A lone tyrosine, set in a strand among leucines, isoleucines and charged residues, is the only aromatic side chain at this site on a putative lipoprotein from Sporocytophaga. The binder is a 122-residue nanobody, numbered sequentially along its chain rather than by an antibody scheme. Every structure and binding outcome here comes from a prediction model, and none is measured.

Target sequence: MACSKPEKKELSISDFETKIKSDMDYYSMVETFGKPSKDIGRGIHIYVYELKDSTKMLVGFTDKVLYAKQINRKEEIVKDLLVGN

Starting nanobody: QVQLQESGGGLVQAGGSLRLSCAASGRTISGYILGWFRQAPGKEREFVAAVYPSGGRTYNADSVKGRFTISRDNAKNTVSLQMNSLKPEDTAVYYCAAFGSSVPYRADKQYWGQGTQVTVSS

Structure prediction before any mutation:
């Protein structure tokens, strides 16, 4: 079986853990993680990424990334990235 | 629900200082990231500074680094912005906000104050 690298990437929590930074702008965020599935923010952007484990990454954003929180289907915080950095 | 009310705005000469305060009521804000934003007439609202729940972590916009200091007092349920070396371009309505909560079912909630005017004359 030929092994080829998929061009489309499924996003995992590990992708965010290793790559998310508090100073990323929108272009860098999209280049790194792709376009978010939606924006649920009201005044401050909250970009949503669907993760392969059926959780969601909520990315708080102004002109840069402010926070990134993984939530489960019950809307409980599973992992809180960038807290305390 | 959380209600936020800013105070401390006013008219100040370039090079001067002001301290803004924001009082929260209804619910404790200790689990929220707290921030200050500003909006000048005809411009989009822009980020100024944020302080994380521990109070030891802050982020400032590049335009205010070294001049503005955000702080929080969880016991008094307040957040403050010390603004030094003010410039005419700092003229705006300043809003406090609470967002990014670590409380279940609150991670997407955002609360905003009514705003306080800061005017820096040259």
């Amino acid at each position: 079986m030929a092994c080829s690298k998929p061009e489309k990437k499924e996003l995992s929590i590990s992708d965010f853990e290793t790559k998310i930074k508090s100073d990323m702008d929108y272009y860098s965020m999209v280049e790194t993680f792709g376009k978010p599935s939606k924006d649920i923010g009201r005044g401050i952007h909250i970009y949503v990424y669907e993760l392969k484990d059926s959780t969601k990454m909520l990315v708080g954003f102004t002109d840069k990334v402010l926070y990134a929180k993984q939530i489960n289907r019950k809307e409980e915080i599973v992992k809180d990235l960038l807290v305390g950095n | 629900q959380v209600q936020l009310q800013e105070s401390g705005g006013g008219l100040v000469q370039a090079g001067g200082s002001l301290r803004l305060s924001c009082a929260a009521s209804g619910r404790t804000i200790s689990g929220y990231i707290l921030g200050w934003f500003r909006q000048a007439p005809g411009k989009e609202r822009e980020f100024v500074a944020a302080v994380y729940p521990s109070g030891g972590r802050t982020y400032n916009a590049d335009s205010v680094k070294g001049r503005f200091t955000i702080s929080r007092d969880n016991a008094k349920n307040t957040v403050s912005l010390q603004m030094n070396s003010l410039k005419p371009e700092d003229t705006a309505v300043y809003y406090c906000a609470a967002f990014g909560s670590s409380v279940p079912y609150r991670a997407d909630k955002q609360y905003w104050g009514q705003g306080t005017q800061v005017t820096v004359s040259s």

That tyrosine is the target's Tyr67, and at the start it meets the nanobody's Ile33, from CDR1. Framework residues and CDR3 gather around the target's Ile44 and Leu66, while CDR3 also reaches Lys69 and the loop carrying Glu75. All mutations are in the nanobody.

## Trial 1: F99L

F99L is predicted to be neutral. Phe99, in CDR3, lies against the target's Ile44 and Leu66. Leucine keeps only Ile44, but the nanobody's Ile33 picks up Leu66 and its Arg57 gains a hydrogen bond to the target's Leu82 backbone. A smaller hydrophobic group seems adequate, perhaps because its neighbours compensate. The working design stays as it started.

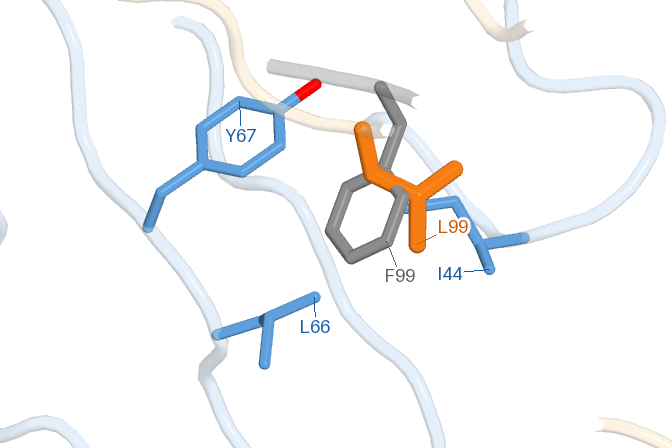
F99L near the target's Ile44, Leu66 and Tyr67, with the old side chain gray, the new one orange and target residues blue. The close-ups each come from a single predicted structure, whose polar contacts are dashed; the discussion ignores those that don't recur across predictions.

## Trial 2: D108W

In silico, D108W performs about as well as the working design. Asp108, in CDR3, only grazes the target's Ile40 and Ile46, whereas tryptophan settles against Ile40, Leu58 and Glu75. There is evidently room for a large ring, but the added contact brings no clear advantage, and aspartate stays.

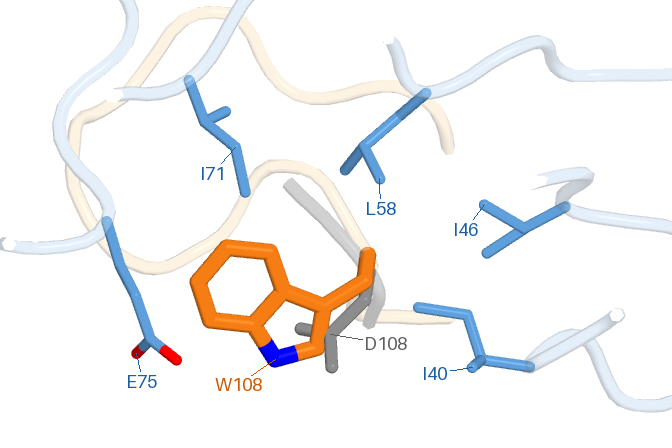
D108W with the target's Ile40, Ile46, Leu58, Ile71 and Glu75.

## Trial 3: Y52F

The prediction for Y52F is neutral. The hydroxyl of Tyr52, in CDR2, hydrogen-bonds to the backbone of the target's Leu66. Phenylalanine gives up that bond and rests against the same leucine, which suggests the hydroxyl is dispensable. Tyrosine is retained.

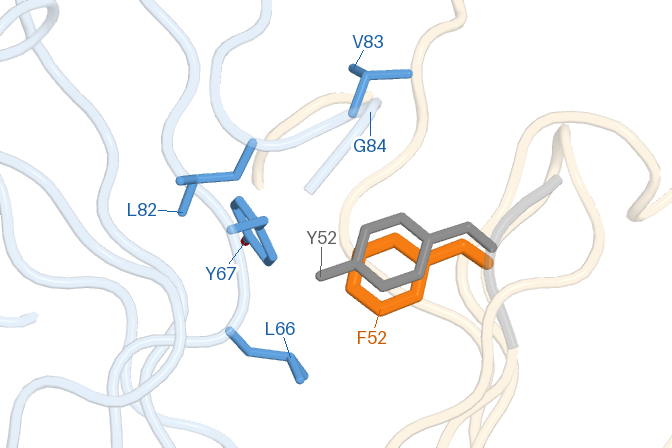
Y52F beside the target's Leu66, Tyr67, Leu82, Val83 and Gly84.

## Trial 4: Y59D

Y59D underperforms in silico and is dropped. Tyr59, in CDR2, touches the target's Ser22; with aspartate there, the model cannot place the nanobody reliably. A short carboxylate may be unwelcome near the target's Asp23 and Asp63, though without a dependable structure that is conjecture.

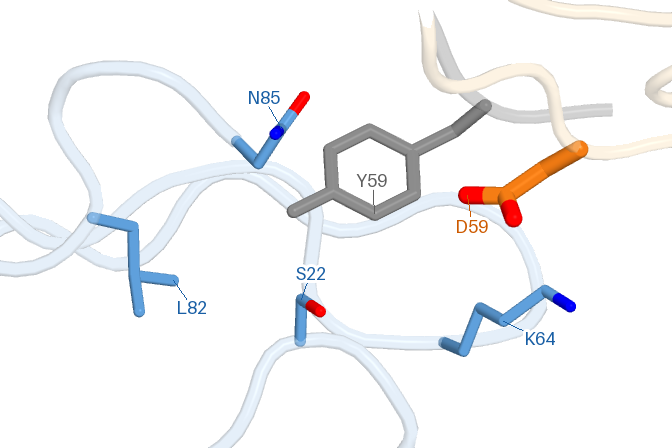
Y59D with the target's Ser22, Lys64, Leu82 and Asn85.

## Trial 5: G100E

G100E is predicted to be strongly deleterious and is rejected. Gly100, in CDR3, hydrogen-bonds through its backbone to the target's Lys69. Glutamate might look like a natural partner for lysine, yet the variant has no trustworthy binding geometry. There may be no room for a side chain, or the loop may need glycine's backbone freedom.

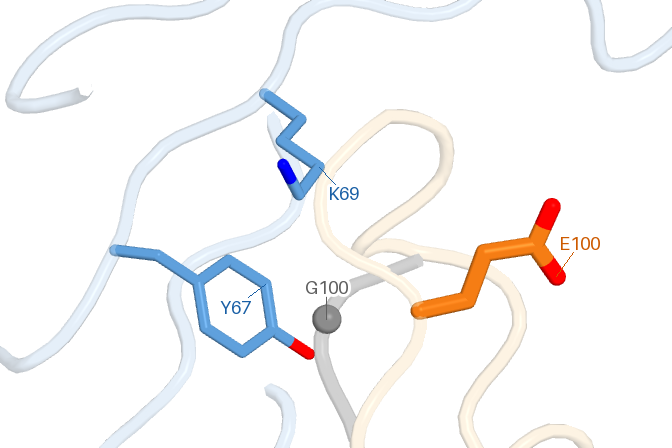
G100E laid onto the earlier design's pose, by the target's Tyr67 and Lys69.

## Trial 6: Y105F

Y105F comes out level with the working design in silico. Tyr105, in CDR3, lies along the target's Lys74 and Glu75 and hydrogen-bonds to both backbones. Phenylalanine loses those bonds and lies against Glu75 and Glu76, while the nanobody's Arg57 bonds to the target's Leu82 backbone. The ring alone may suffice, but the mutation is not kept.

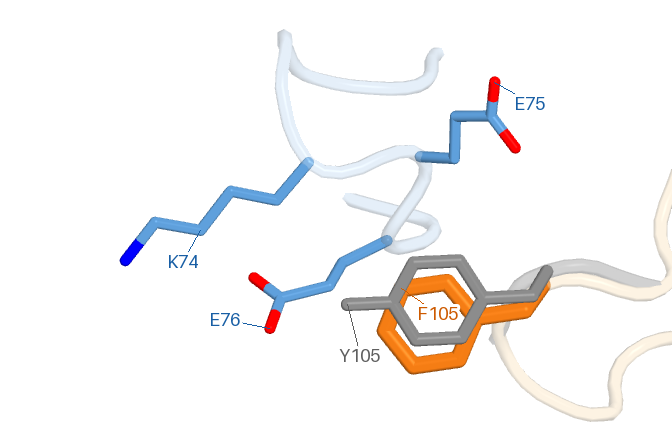
Y105F alongside the target's Lys74, Glu75 and Glu76.

## Trial 7: F99Y

F99Y is predicted to be deleterious. Tyrosine keeps phenylalanine's contacts with the target's Ile44 and Leu66 and adds Tyr67, while the nanobody's Phe47 loses the target's Thr62. Since leucine is tolerated here, the likely trouble is a hydroxyl brought into a greasy patch without a hydrogen-bond partner. Phe99 remains.

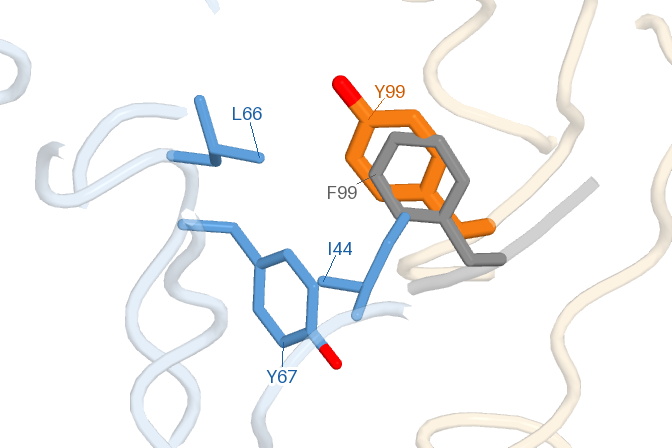
F99Y against the target's Ile44, Leu66 and Tyr67.

## Trial 8: I33F

I33F outperforms the working design in silico by a wide margin and is carried forward. Isoleucine at this CDR1 position reaches only the target's Tyr67, whereas phenylalanine spans Leu66 and Tyr67. The broader ring probably covers this hydrophobic stretch of strand more completely.

The surroundings adjust too. The nanobody's Ser102 gains a hydrogen bond to the target's Lys69, while its Phe37 loses Thr62 and its Tyr52 loses the bond to the Leu66 backbone.

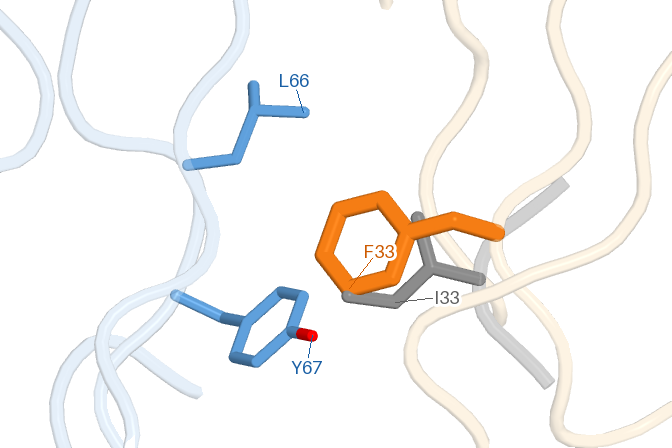
I33F facing the target's Leu66 and Tyr67.

## Trial 9: Y52S

With Y52S, the prediction is deleterious, so tyrosine stays. Tyr52 now only brushes the target's Ser22 and Leu66, and serine makes no persistent contact. The nanobody's Tyr59 also lets go of the target's Asp63, although its Gln110 gains Ile46. Given that phenylalanine was tolerated earlier, the ring may help hold CDR2 in place.

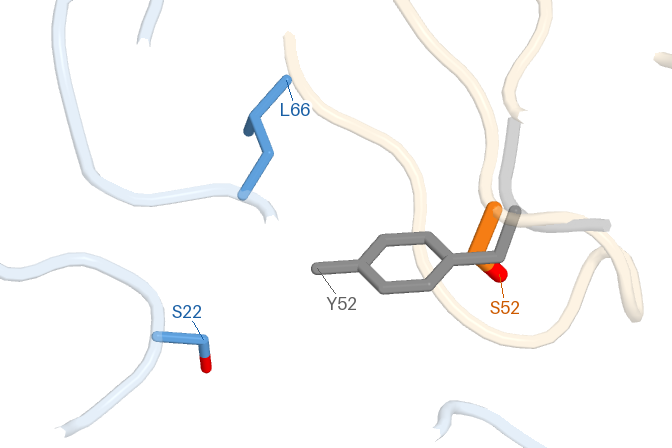
Y52S near the target's Ser22 and Leu66.

## Trial 10: G100V

G100V underperforms badly in silico and is discarded. In the working design, Gly100 sits just within reach of the target's Tyr67 and Lys69; with valine, the model settles on no reliable complex. Valine is uncharged, so size or backbone restriction would explain both this result and glutamate's better than charge would.

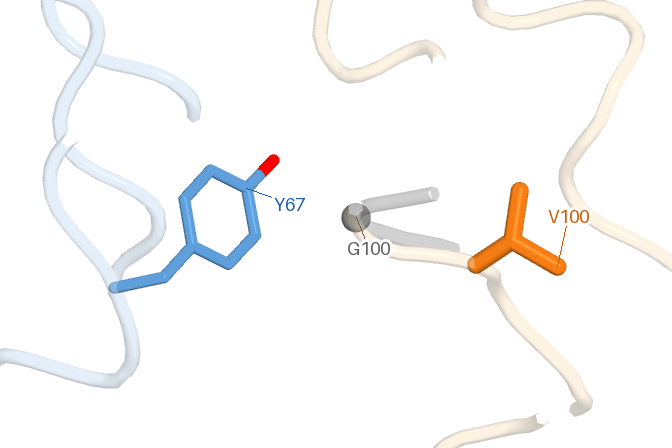
G100V beside the target's Tyr67.

## Trial 11: Q110T

For Q110T, the predicted effect is severely deleterious. Gln110, in CDR3, nestles against the target's Gly41, Arg42 and Ile44 and hydrogen-bonds to the backbones of the latter two. Threonine only skims Arg42, Ile44 and Ile46, and the nanobody's Tyr105 loses contacts with the target's Glu75 and Glu76. Glutamine's long amide appears to anchor CDR3 in a way a short hydroxyl cannot, and it stays.

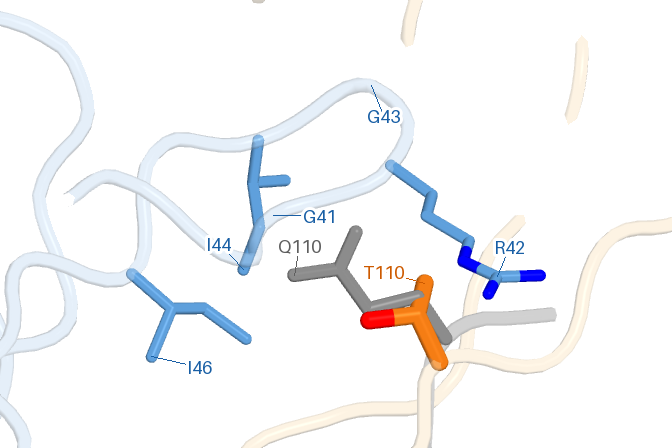
Q110T at the target's Gly41, Arg42, Gly43, Ile44 and Ile46.

## Trial 12: S102D

S102D is predicted to make no real difference and is not adopted. Ser102, in CDR3, hydrogen-bonds to the target's Lys69 and Asp80. Aspartate merely grazes Lys69 and Ile77, forming no salt bridge, while the nanobody's Tyr52 and Arg57 engage the target's Asn85. Either those gains offset the loss or the serine's bonds contribute little.

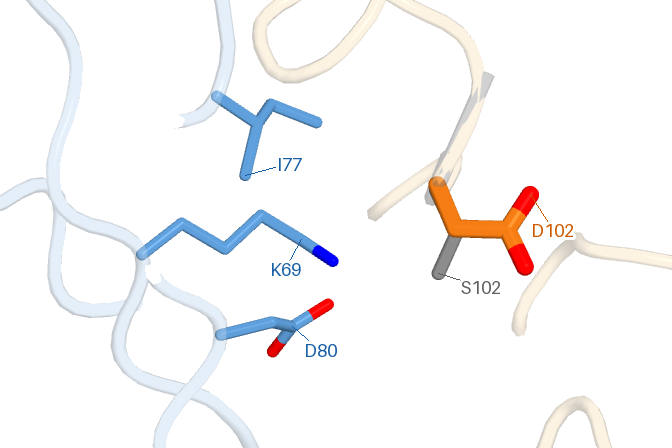
S102D among the target's Lys69, Ile77 and Asp80.

## Trial 13: S101W

S101W heavily underperforms the working design in silico and is set aside. Ser101, in CDR3, has only glancing contact with the target's Lys69 and Ile77, and tryptophan leaves the nanobody's placement uncertain. Light contact need not mean free space: this part of the loop may run too close to the target to admit an indole.

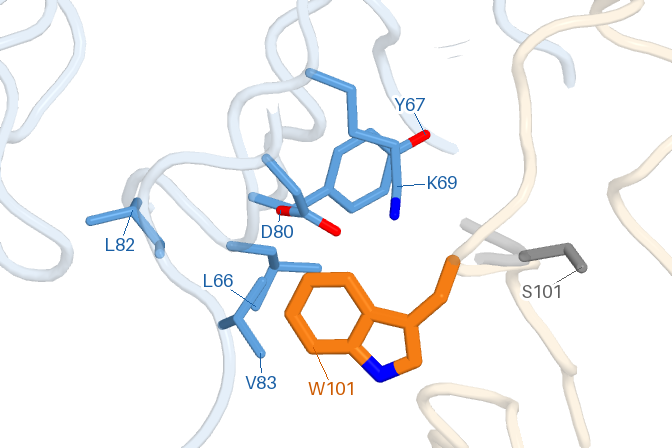
S101W with the target's Leu66, Tyr67, Lys69, Asp80, Leu82 and Val83.

## Trial 14: F99Y

F99Y, now made alongside Phe33, is predicted to be strongly deleterious. Both the old and new rings contact the target's Ile44 and Leu66, and the nanobody's Arg57 gains the target's Asn85, so the contacts do not explain the drop. An unsatisfied hydroxyl again seems plausible, perhaps harder to accommodate with Phe33 sharing the patch. Phenylalanine is kept.

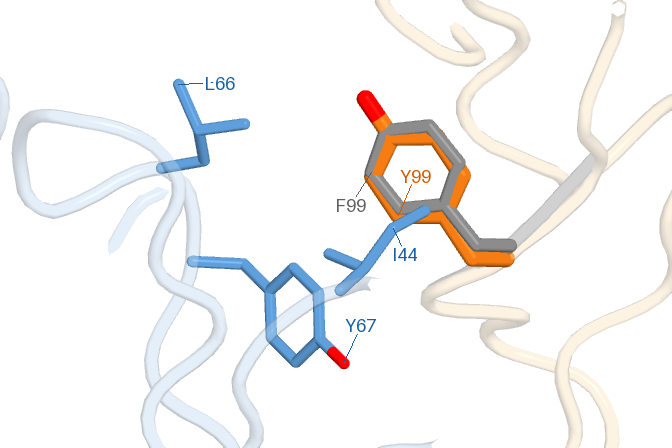
F99Y in the I33F background, with the target's Ile44, Leu66 and Tyr67.

## Trial 15: G100W

In silico, G100W underperforms by a large margin. Glycine's slight contact with the target's Tyr67 and Lys69 gives way to a complex the model cannot define. Acidic, branched and aromatic replacements all fare alike, pointing to a need for glycine's small size or flexibility. Gly100 stays.

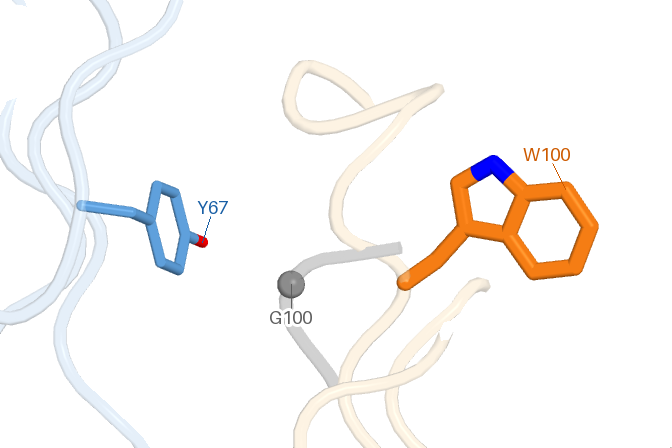
G100W laid onto the earlier design's pose, next to the target's Tyr67.

## Trial 16: P104S

P104S is predicted to be beneficial and joins I33F in the working design. Pro104, in CDR3, has no lasting contact with the target. Serine sits against the target's Glu76 and hydrogen-bonds to the Ile77 backbone, plausibly because removing proline both loosens the loop and supplies hydrogen-bond donors.

The nanobody's Arg57 also gains the target's Asn85. Its Ser102 loses the bonds to Lys69 and Asp80, another sign that these are expendable.

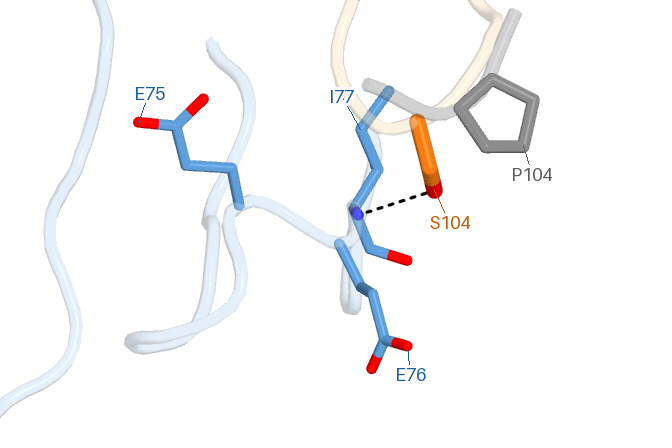
P104S by the target's Glu75, Glu76 and Ile77.

## Trial 17: S102Y

S102Y underperforms in silico and is not retained. Serine and tyrosine alike only brush the target's Lys69, Ile77 and Asp80. Elsewhere, the nanobody's Ser104 loses its hold on Glu76 and Ile77, and contact with the target's Asp63 passes from Tyr59 to Phe47. As the smaller aspartate was tolerated, the ring's bulk may be displacing the loop.

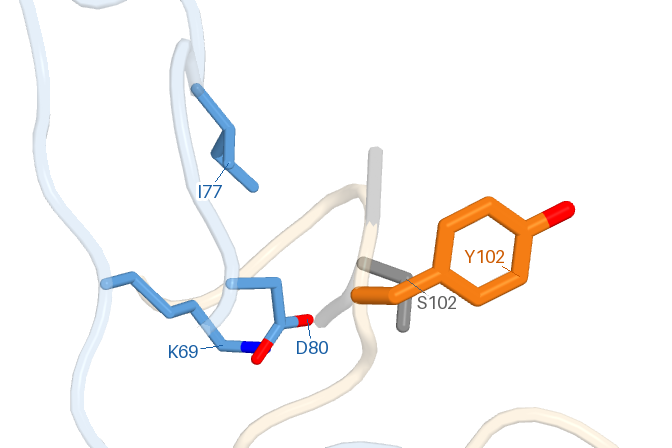
S102Y near the target's Lys69, Ile77 and Asp80.

## Trial 18: Y59K

Y59K outperforms the working design in silico and is adopted. Tyr59 at this stage hydrogen-bonds to the target's Asp63 and leans on Asp63 and Lys64. Lysine instead forms a salt bridge with Asp23 and touches Leu66, while the nanobody's Phe47 takes up Asp63. A long, positive side chain seems to suit this acidic corner, which also fits aspartate's poor showing here.

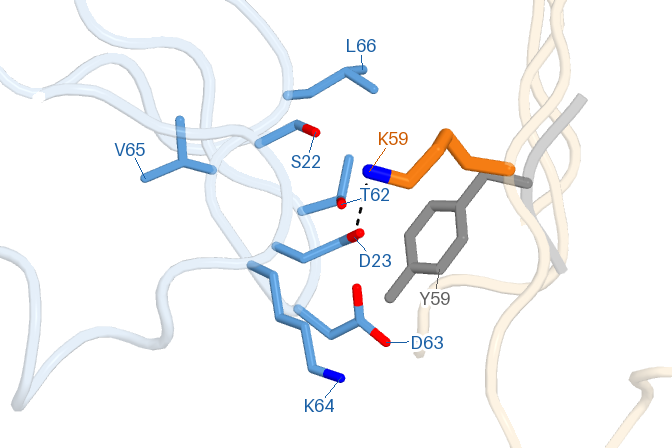
Y59K with the target's Ser22, Asp23 and the stretch from Thr62 to Leu66.

## Trial 19: Y52I

Y52I is predicted to be highly deleterious and is dropped. Tyr52 now rests on the target's Leu66 and Val83, whereas isoleucine contacts Gly84 and Asn85. Over in CDR3, Ser104 and Tyr105 lose their hydrogen bonds to the target's Glu75, Glu76 and Ile77. Hydrophobicity alone seems insufficient; a flat ring here may help seat the whole nanobody.

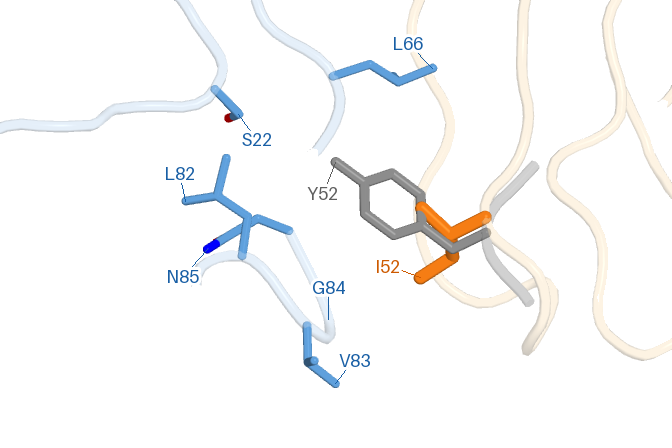
Y52I with the target's Ser22, Leu66 and the stretch from Leu82 to Asn85.

## What the target wants

The best design overall is I33F/Y59K/P104S. It far outperforms the starting nanobody in silico, and its interface is predicted with confidence.

Final nanobody: QVQLQESGGGLVQAGGSLRLSCAASGRTISGYFLGWFRQAPGKEREFVAAVYPSGGRTKNADSVKGRFTISRDNAKNTVSLQMNSLKPEDTAVYYCAAFGSSVSYRADKQYWGQGTQVTVSS

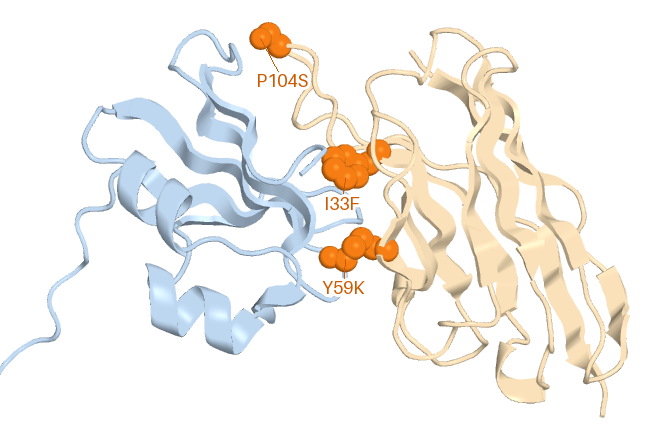
The whole final complex, with the target pale blue, the binder pale orange and side chains that differ from the start as orange spheres.

The predictions favor hydrophobic cover for the target's Ile44, Leu66 and Tyr67. On the nanobody, that means phenylalanine at 33, phenylalanine or leucine at 99, and an aromatic ring at 52. Framework residues Phe37, Phe47 and Trp112 extend the interface, though they are untested.

Around that core, the predictions favor polar groups with well-placed partners: Gln110 for the backbone of the target's Arg42 and Ile44, Ser104 for the Ile77 backbone, and Lys59 for Asp23. Tyrosine or phenylalanine at 105 serves along the Glu75 loop.

They also favor keeping glycine at 100 and small residues at 101 and 102. The changes to avoid are bulk in that stretch, tyrosine at 99, aspartate at 59, shortening Gln110 to threonine, and removing the ring at 52.